The target is a DUF2344 domain-containing protein from Clostridia. Its binding site is a set of strands and neighboring loops, which a 75-residue minibinder meets with two helices.

Target sequence: MRIRFEFSKGDAARFLSQLDMVRLFERAARRAGLPIAYTQGFNPHPKISFGPALAVGIIGEREYADLEFESPVDVEKTILDLGAQMPSGIRIRSGKEVPKGSPSINAVVDRGEYVIFCVLGTSFSKEEINNAILKILSQKEIHVEKKTKKGMEIKNIRPGIYALEGEIKSGNLLTVKTLLKLSSSGSVSPFSVFEVFLKELNVSLEQGSLKIVRKGIFAYQGGRLLTPLEILH

Starting binder: DIRDRIIEVLKEIINIISKIRRYRKMVDELMASPNDAKDKELADFLKDVIAFKERQLKEAIEELKELIEEEEDEQ

Predicted structure:
């Protein structure tokens, strides 16, 4: 039996790695007395899978994990029991049984929605922010440098920017909302989009004033954005 | 010169305090007429920025104390 859980990865947990998250969920399931399933072979691993990796330092509001169990469990009780074993910063929000033959989270997700909060080092008008957004969205190509094992690579991120909005308050309190490509065939980092934004404004940040939240991950199907729970049938 | 460094740290402290006051005022404005979850979320973000600046302030005050002790030892 497989259950897909929706959870949040809050500020207290934002620096945990993907490997830390696997170990954390395994420990929580075992402490809850849940019959977590393991792979066969010489070095068994818990059958736990997450959605697209959440970069260290980003808060996740609606993240997803599939856990497989060796025997049937009550879904609602399991949500409560698993949640009770989570450390500070991880909260199980809901869950649903995954029907046989359902695709993995990573097979269907192709969109990520992000909000970026910052305090800019200088003041800008609402018009200046809006003009920067329009200029970015009007570009056919936006090239960013990405460090890889082979050195620096250039990537065109414009095709993976589906939405970009910004709001400024009190001259320098900036909120950016963006919908980005998030798929197995490629992803656009919210950090890259934010760097482009700062470059367009020619501004630095107030130290310690960057916060990025992944609000949700989605499959784009039939003209709609569906969460990994909404796509289950 | 230790005295020059003391002056620079004092300037840093004044700047940090000014920023904390400004950010606290912005929080008060956001909470005074909460429109929706957006204003609360933004205020919570600013509270985190204030907390970071308060840690910076504490570190700068400790540096000032050390410099003052060092100057006294030179006397």
């Amino acid at each position: 039996m497989r259950i897909r859980f929706e959870f949040s990865k809050g500020d207290a947990a934002r620096f945990l790695s993907q490997l830390d998250m696997v170990r954390l969920f395994e420990r929580a399931a075992r402490r809850a007395g849940l019959p977590i399933a393991y792979t066969q072979g010489f070095n068994p691993h818990p059958k736990i899978s997450f959605g697209p990796a959440l970069a260290v330092g980003i808060i996740g509001e609606r993240e997803y994990a599939d856990l497989e169990f060796e025997s049937p469990v009550d879904v609602e009780k399991t949500i409560l029991d698993l949640g009770a074993q989570m450390p500070s910063g991880i909260r199980i929000r809901s869950g649903k049984e995954v029907p046989k033959g359902s695709p993995s989270i990573n097979a269907v997700v192709d969109r990520g929605e992000y909000v970026i909060f910052c305090v800019l080092g200088t003041s800008f008008s609402k018009e200046e922010i809006n003009n920067a957004i329009l200029k970015i969205l009007s570009q056919k190509e936006i090239h960013v440098e990405k460090k890889t094992k082979k050195g620096m690579e250039i990537k065109n991120i414009r095709p993976g920017i589906y939405a970009l909005e910004g709001e400024i308050k009190s001259g320098n309190l900036l909120t950016v909302k963006t919908l980005l490509k998030l798929s197995s065939s490629g992803s656009v980092s919210p950090f890259s989009v934010f760097e482009v934004f700062l470059k367009e404004l020619n501004v630095s940040l107030e130290q310690g004033s960057l916060k990025i939240v992944r609000k949700g991950i989605f499959a784009y199907q039939g003209g709609r954005l569906l969460t990994p729970l909404e796509i289950l049938h | 010169d230790i005295r020059d460094r003391i002056i620079e740290v004092l300037k840093e402290i004044i700047n940090i305090i000014s920023k904390i006051r400004r950010y606290r005022k912005m929080v008060d404005e956001l909470m005074a007429s909460p429109n929706d979850a957006k204003d609360k979320e933004l205020a919570d973000f600013l509270k985190d920025v204030i907390a970071f600046k308060e840690r910076q302030l504490k570190e700068a005050i400790e540096e000032l104390k050390e410099l003052i002790e060092e100057e006294e030892d030179e006397q």

At the outset, the binder's second helix covers the target's hydrophobic Phe117, Val119 and Leu173, while polar side chains from both helices reach surrounding target residues, including Lys169, Asn172 and Glu206. All structures and outcomes here come from computation, not experiment. Each mutant is built from and compared with the current lead, initially the starting binder.

Q: Is there any binding penalty from changing tyrosine 23 to leucine, glutamate 29 to tyrosine and leucine 42 to asparagine?

A: Yes, a penalty is predicted. Binder positions 23 and 29 keep their contacts, but Asn42 retains only the target's Leu173, losing Phe117 and Lys169. A polar amide probably suits this hydrophobic patch poorly.

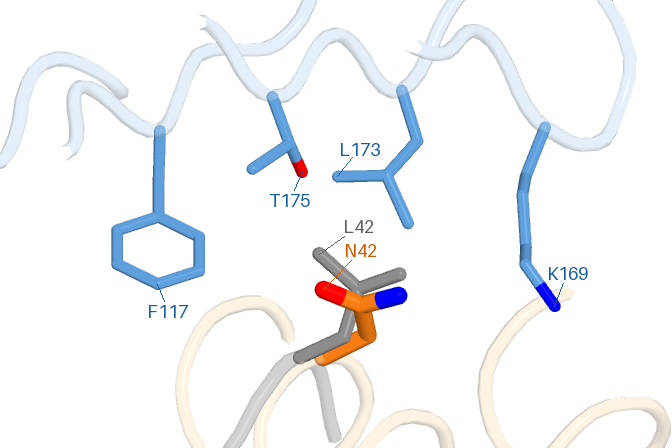
Leucine 42 (gray) to asparagine (orange), with target Phe117, Lys169 and Leu173 in blue. Each close-up shows one of several predicted models, with close polar atoms joined by dashes; the text counts only contacts that most of the models share.

Q: Is binding diminished in the mutant with methionine 26 to asparagine, aspartate 39 to glutamate and phenylalanine 52 to leucine?

A: No, predicted binding is about the same, and the lead stays. The binder's Asn26 hydrogen-bonds to target Ser170, and its Glu39 preserves the salt bridge to target Lys169. Contacts with target Gln207 disappear at little net cost.

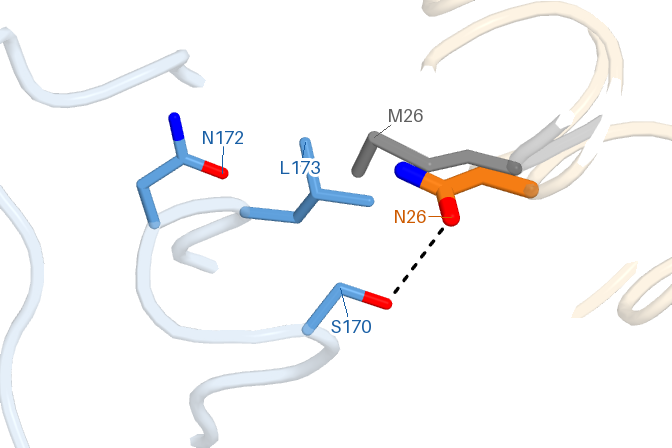
Methionine 26 to asparagine, beside target Ser170, Asn172 and Leu173.

Q: How is binding affected by arginine 22 to tyrosine with phenylalanine 52 to serine?

A: Negatively, by prediction. Tyrosine keeps arginine's hydrogen bond to the target's Ser170 backbone but misses Asn172, while the small serine gives up packing against target Gln207. Either loss could matter.

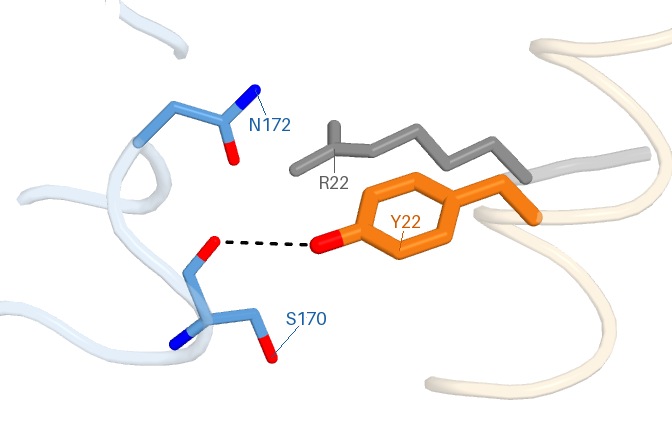
Arginine 22 to tyrosine, beside target Ser170 and Asn172.

Q: With lysine 19 to aspartate, arginine 22 to leucine and aspartate 39 to tyrosine, does the binder become less sticky?

A: Yes, it is predicted to be far less sticky, and cannot be placed reliably. The original side chains all made salt bridges or hydrogen bonds, and aspartate may repel target Glu206, which lysine attracted.

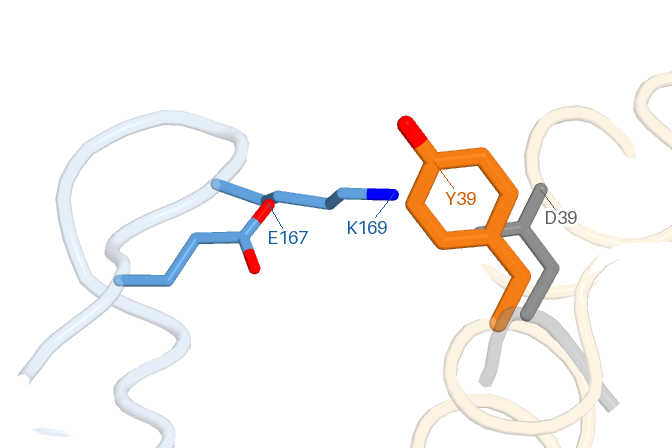
Aspartate 39 to tyrosine, overlaid on the earlier pose near target Glu167 and Lys169.

Q: Do lysine 38 to serine and phenylalanine 45 to isoleucine strengthen the binder's hold?

A: No, modelled binding stays roughly where it was, so neither is kept. Isoleucine covers less of the target than the ring did, retaining Phe117 and Ser209. A new salt bridge from binder Asp36 to target Lys169 may compensate.

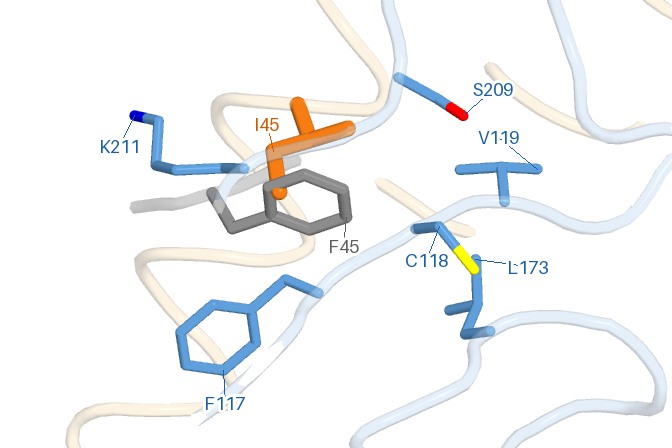
Phenylalanine 45 to isoleucine, among target Phe117, Val119, Ser209 and Lys211.

Q: Any binding penalty from methionine 26 to glutamine, lysine 38 to serine and lysine 40 to arginine?

A: None; a bonus is predicted, and this becomes the current lead. On the first helix, Gln26 preserves packing against target Ser170 and Leu173 and hydrogen-bonds to target Asn172, while binder Arg22 loses its hydrogen bonds. The other mutated residues make no lasting target contact, so glutamine is the likeliest contributor, though it is not tested alone.

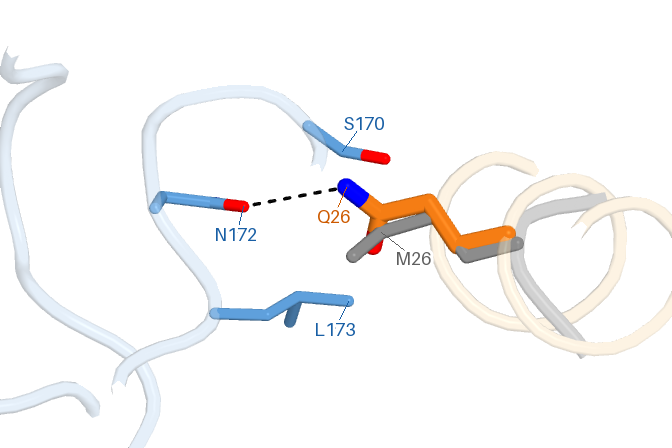
Methionine 26 to glutamine, beside target Ser170, Asn172 and Leu173.

Q: Is binding diminished by phenylalanine 45 to isoleucine with glutamate 74 to leucine?

A: No, computed binding is enhanced, and this mutant takes the lead. The binder's Ile45 rests against target Phe117, Ser209 and Lys211, releasing Cys118 and Val119, while its Leu74 stays out of contact. Binder Arg22 regains its hydrogen bonds, and binder Asp36 pairs with target Lys169. The earlier isoleucine mutant made no headway, so context seems to matter.

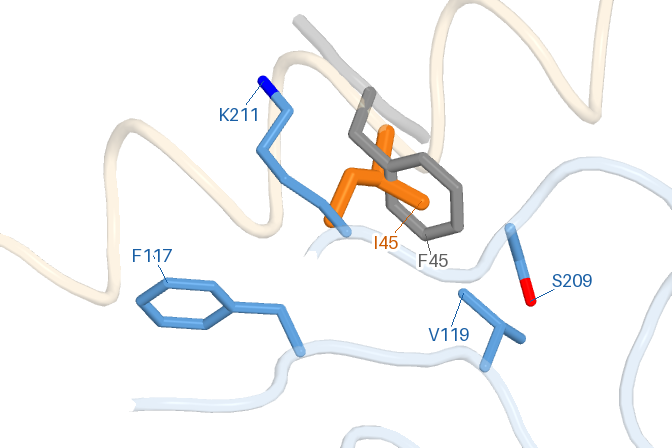
Phenylalanine 45 to isoleucine, with the old binder overlaid on the new pose near target Phe117, Ser209 and Lys211.

Q: How is binding affected by arginine 22 to leucine and lysine 58 to proline?

A: Hardly at all in the prediction, so the lead stands. Leucine forfeits hydrogen bonds to target Ser123, Ser170 and Asn172, and proline, though outside the interface, usually strains a helix. The contacts do not explain this tolerance.

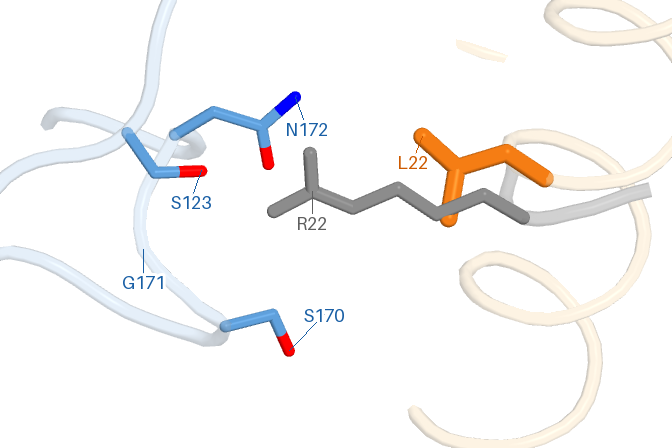
Arginine 22 to leucine, near target Ser123, Ser170 and Asn172.

Q: With arginine 22 to aspartate, tyrosine 23 to leucine and lysine 53 to histidine, is the binder less sticky?

A: Yes, much less, as modelled. Binder positions 22 and 23 both disengage, removing tyrosine's packing on target Val119 and its hydrogen bond to target Glu206. Histidine also offers that glutamate only a hydrogen bond in place of a salt bridge.

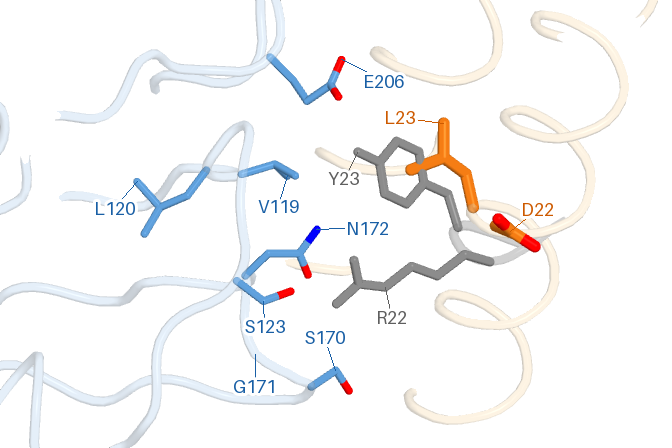
Arginine 22 to aspartate and tyrosine 23 to leucine, near target Val119, Asn172 and Glu206.

Q: Do aspartate 39 to tyrosine, isoleucine 45 to methionine and valine 49 to threonine tighten the hold?

A: No, predicted binding weakens. Methionine touches more of the target, but tyrosine gives up the salt bridge to target Lys169, and threonine loses packing against target Glu206. Binder Asp48 also nears target Asp11, possibly adding repulsion.

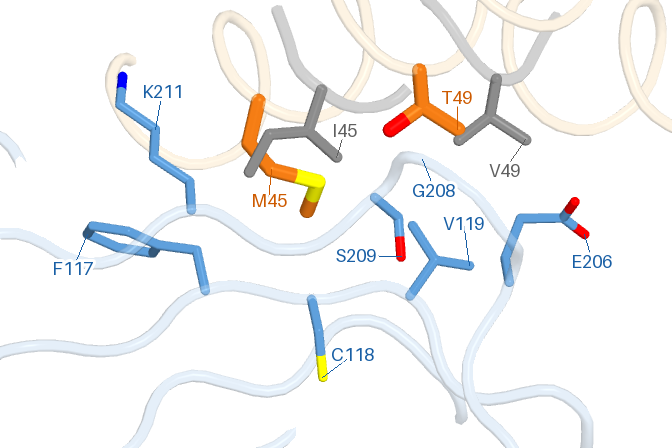
Isoleucine 45 to methionine and valine 49 to threonine, near target Phe117, Glu206 and Ser209.

Q: Any penalty from arginine 22 to aspartate with leucine 46 to phenylalanine?

A: Yes, a large predicted penalty, with no dependable bound structure. Leucine sat against target Val119 and Leu173, where a ring may be too bulky, although the charge reversal could also be responsible.

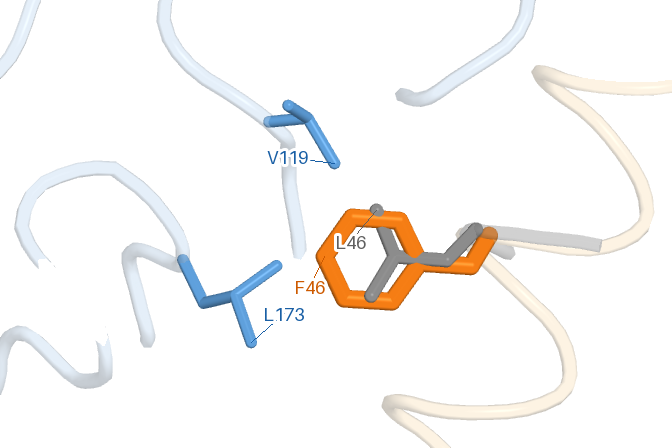
Leucine 46 to phenylalanine, beside target Val119 and Leu173.

Q: Is binding diminished by serine 38 to tyrosine, glutamate 41 to isoleucine and valine 49 to histidine?

A: Yes, the computed drop is large. Despite added packing, the binder loses serine's hydrogen bond to target Lys169 and glutamate's salt bridge to target Lys211. Its Tyr23 also leaves target Val119 and Glu206, perhaps crowded out by histidine.

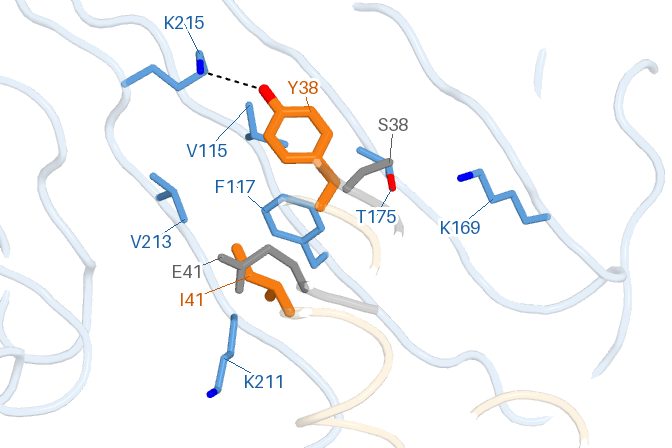
Serine 38 to tyrosine and glutamate 41 to isoleucine, near target Phe117, Lys169 and Lys211.

Q: How does binding respond to arginine 22 to phenylalanine, tyrosine 23 to isoleucine and valine 49 to asparagine?

A: Very negatively, by prediction. Binder positions 22 and 23 lose their grip, and asparagine merely grazes the target loop where valine packed. Binder Lys19 also parts from target Glu206, suggesting a general loosening at this edge.

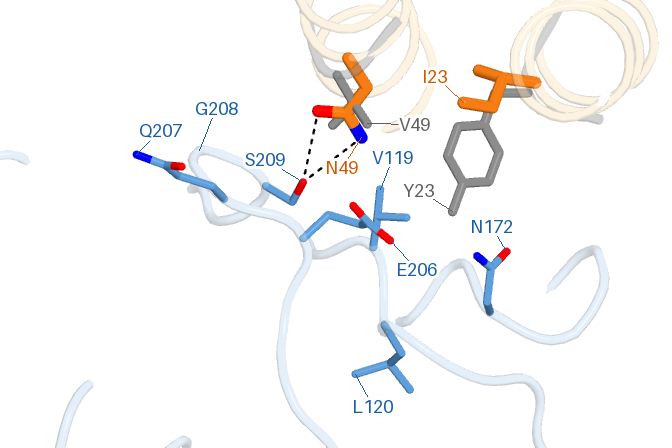
Valine 49 to asparagine and tyrosine 23 to isoleucine, near target Val119, Glu206 and Ser209.

Q: Do lysine 19 to arginine, arginine 22 to tyrosine and serine 38 to isoleucine make the binder less sticky?

A: Yes, it is expected to be less sticky. Binder Arg19 keeps the bridge to target Glu206, but tyrosine only brushes target Ser170 and Asn172. Target Lys169 loses its bonds to binder positions 36 and 38, which isoleucine's packing on target Phe117 may not repay.

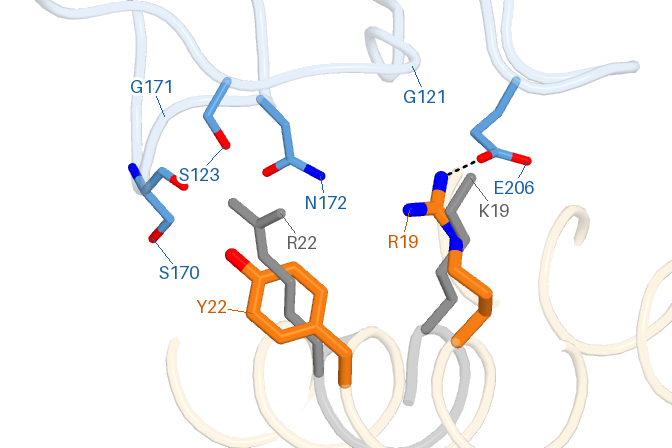
Arginine 22 to tyrosine and lysine 19 to arginine, near target Ser170, Asn172 and Glu206.

Q: Do aspartate 36 to glycine and lysine 53 to arginine strengthen binding?

A: No, predicted binding is about level, and the lead is unchanged. Arginine preserves the salt bridge to target Glu206. In the binder's loop, glycine removes both attraction to target Lys169 and repulsion from target Glu167, which may cancel.

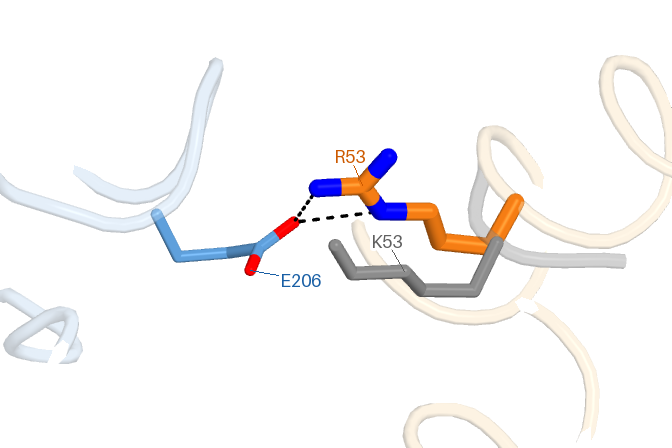
Lysine 53 to arginine, beside target Glu206.

Q: Any penalty from tyrosine 23 to proline, serine 38 to glycine and isoleucine 45 to methionine?

A: Yes, a heavy one is predicted, and the binder's placement becomes uncertain. Proline and glycine both tend to destabilize helices, so the fold may suffer along with tyrosine's contacts.

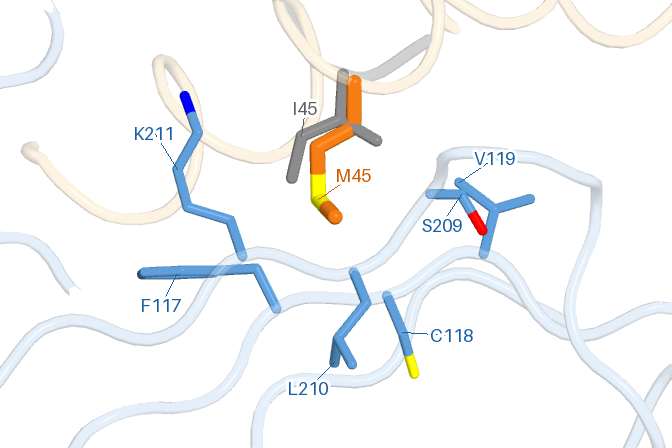
Isoleucine 45 to methionine, near target Phe117, Val119 and Lys211.

Q: Is binding diminished by glutamate 8 to lysine, arginine 22 to leucine and serine 33 to asparagine?

A: No, modelled binding is essentially undiminished, though the lead stays. Binder positions 8 and 33 do not engage the target, and leucine again sheds arginine's hydrogen bonds, suggesting that this lead can spare them.

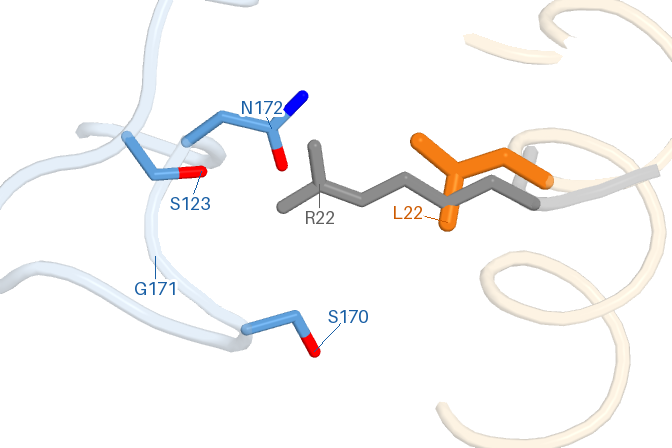
Arginine 22 to leucine, beside target Ser123, Ser170 and Asn172.

Q: How is binding affected by isoleucine 14 to valine, alanine 37 to glutamate and aspartate 39 to asparagine?

A: Positively, by prediction, and all three are kept. Glutamate adds a salt bridge to target Lys215 despite nearby target Glu61, asparagine holds target Lys169 by a hydrogen bond instead of a salt bridge, and valine makes no lasting contact. The binder's Leu30 and Ser38 also reach target Leu173 and Thr175, respectively. No single mutation can be credited.

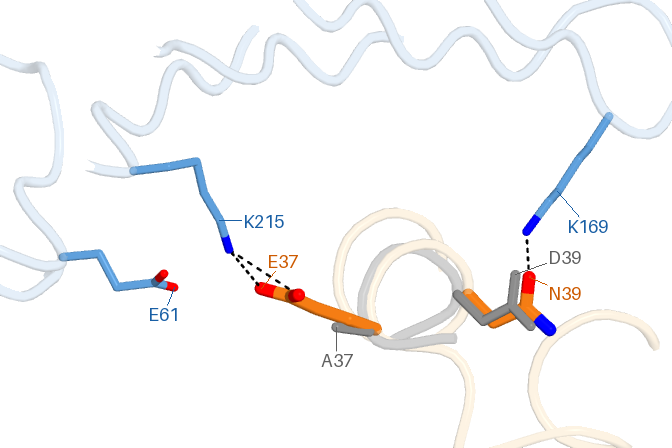
Alanine 37 to glutamate and aspartate 39 to asparagine, near target Glu61, Lys169 and Lys215.

This mutant is the best overall and is predicted to bind far better than the start, with a confidently modelled interface. It carries Val14, Gln26, Glu37, Ser38, Asn39, Arg40, Ile45 and Leu74.

Final binder: DIRDRIIEVLKEIVNIISKIRRYRKQVDELMASPNDESNRELADILKDVIAFKERQLKEAIEELKELIEEEEDLQ

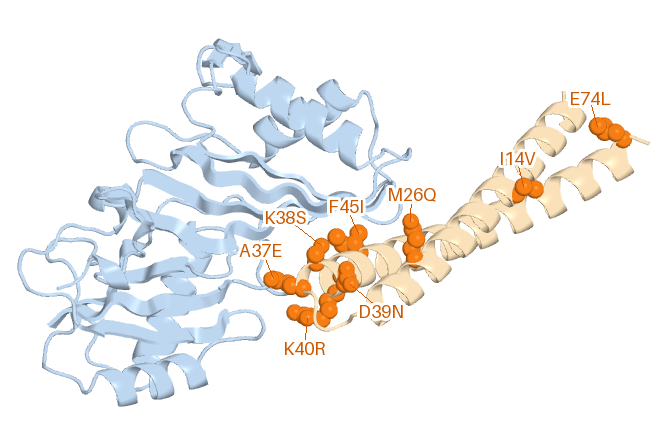
The final complex, with the target pale blue, the binder pale orange and side chains that differ from the start as orange spheres.

The predictions favor a binder with moderately sized hydrophobic side chains at 42, 45, 46 and 49, covering the target's Phe117, Val119, Leu173 and Ser209. Around target Glu206, they favor the binder's Tyr23 and positive charges at 19 and 53. Elsewhere on the rim, they favor glutamine at 26 for target Asn172, glutamates at 37 and 41 for target Lys215 and Lys211, and small polar residues at 38 and 39.

Binder position 22 accepts arginine or, in a lead carrying Gln26, leucine, whereas aspartate and aromatic rings there appear only in poorer mutants. Since the mutations come in groups, individual blame is uncertain, but the predictions also argue against replacing Tyr23, putting polar residues at 42 or 49, adding bulk at 38 or 46, and placing helix breakers within the contacting stretches of helix.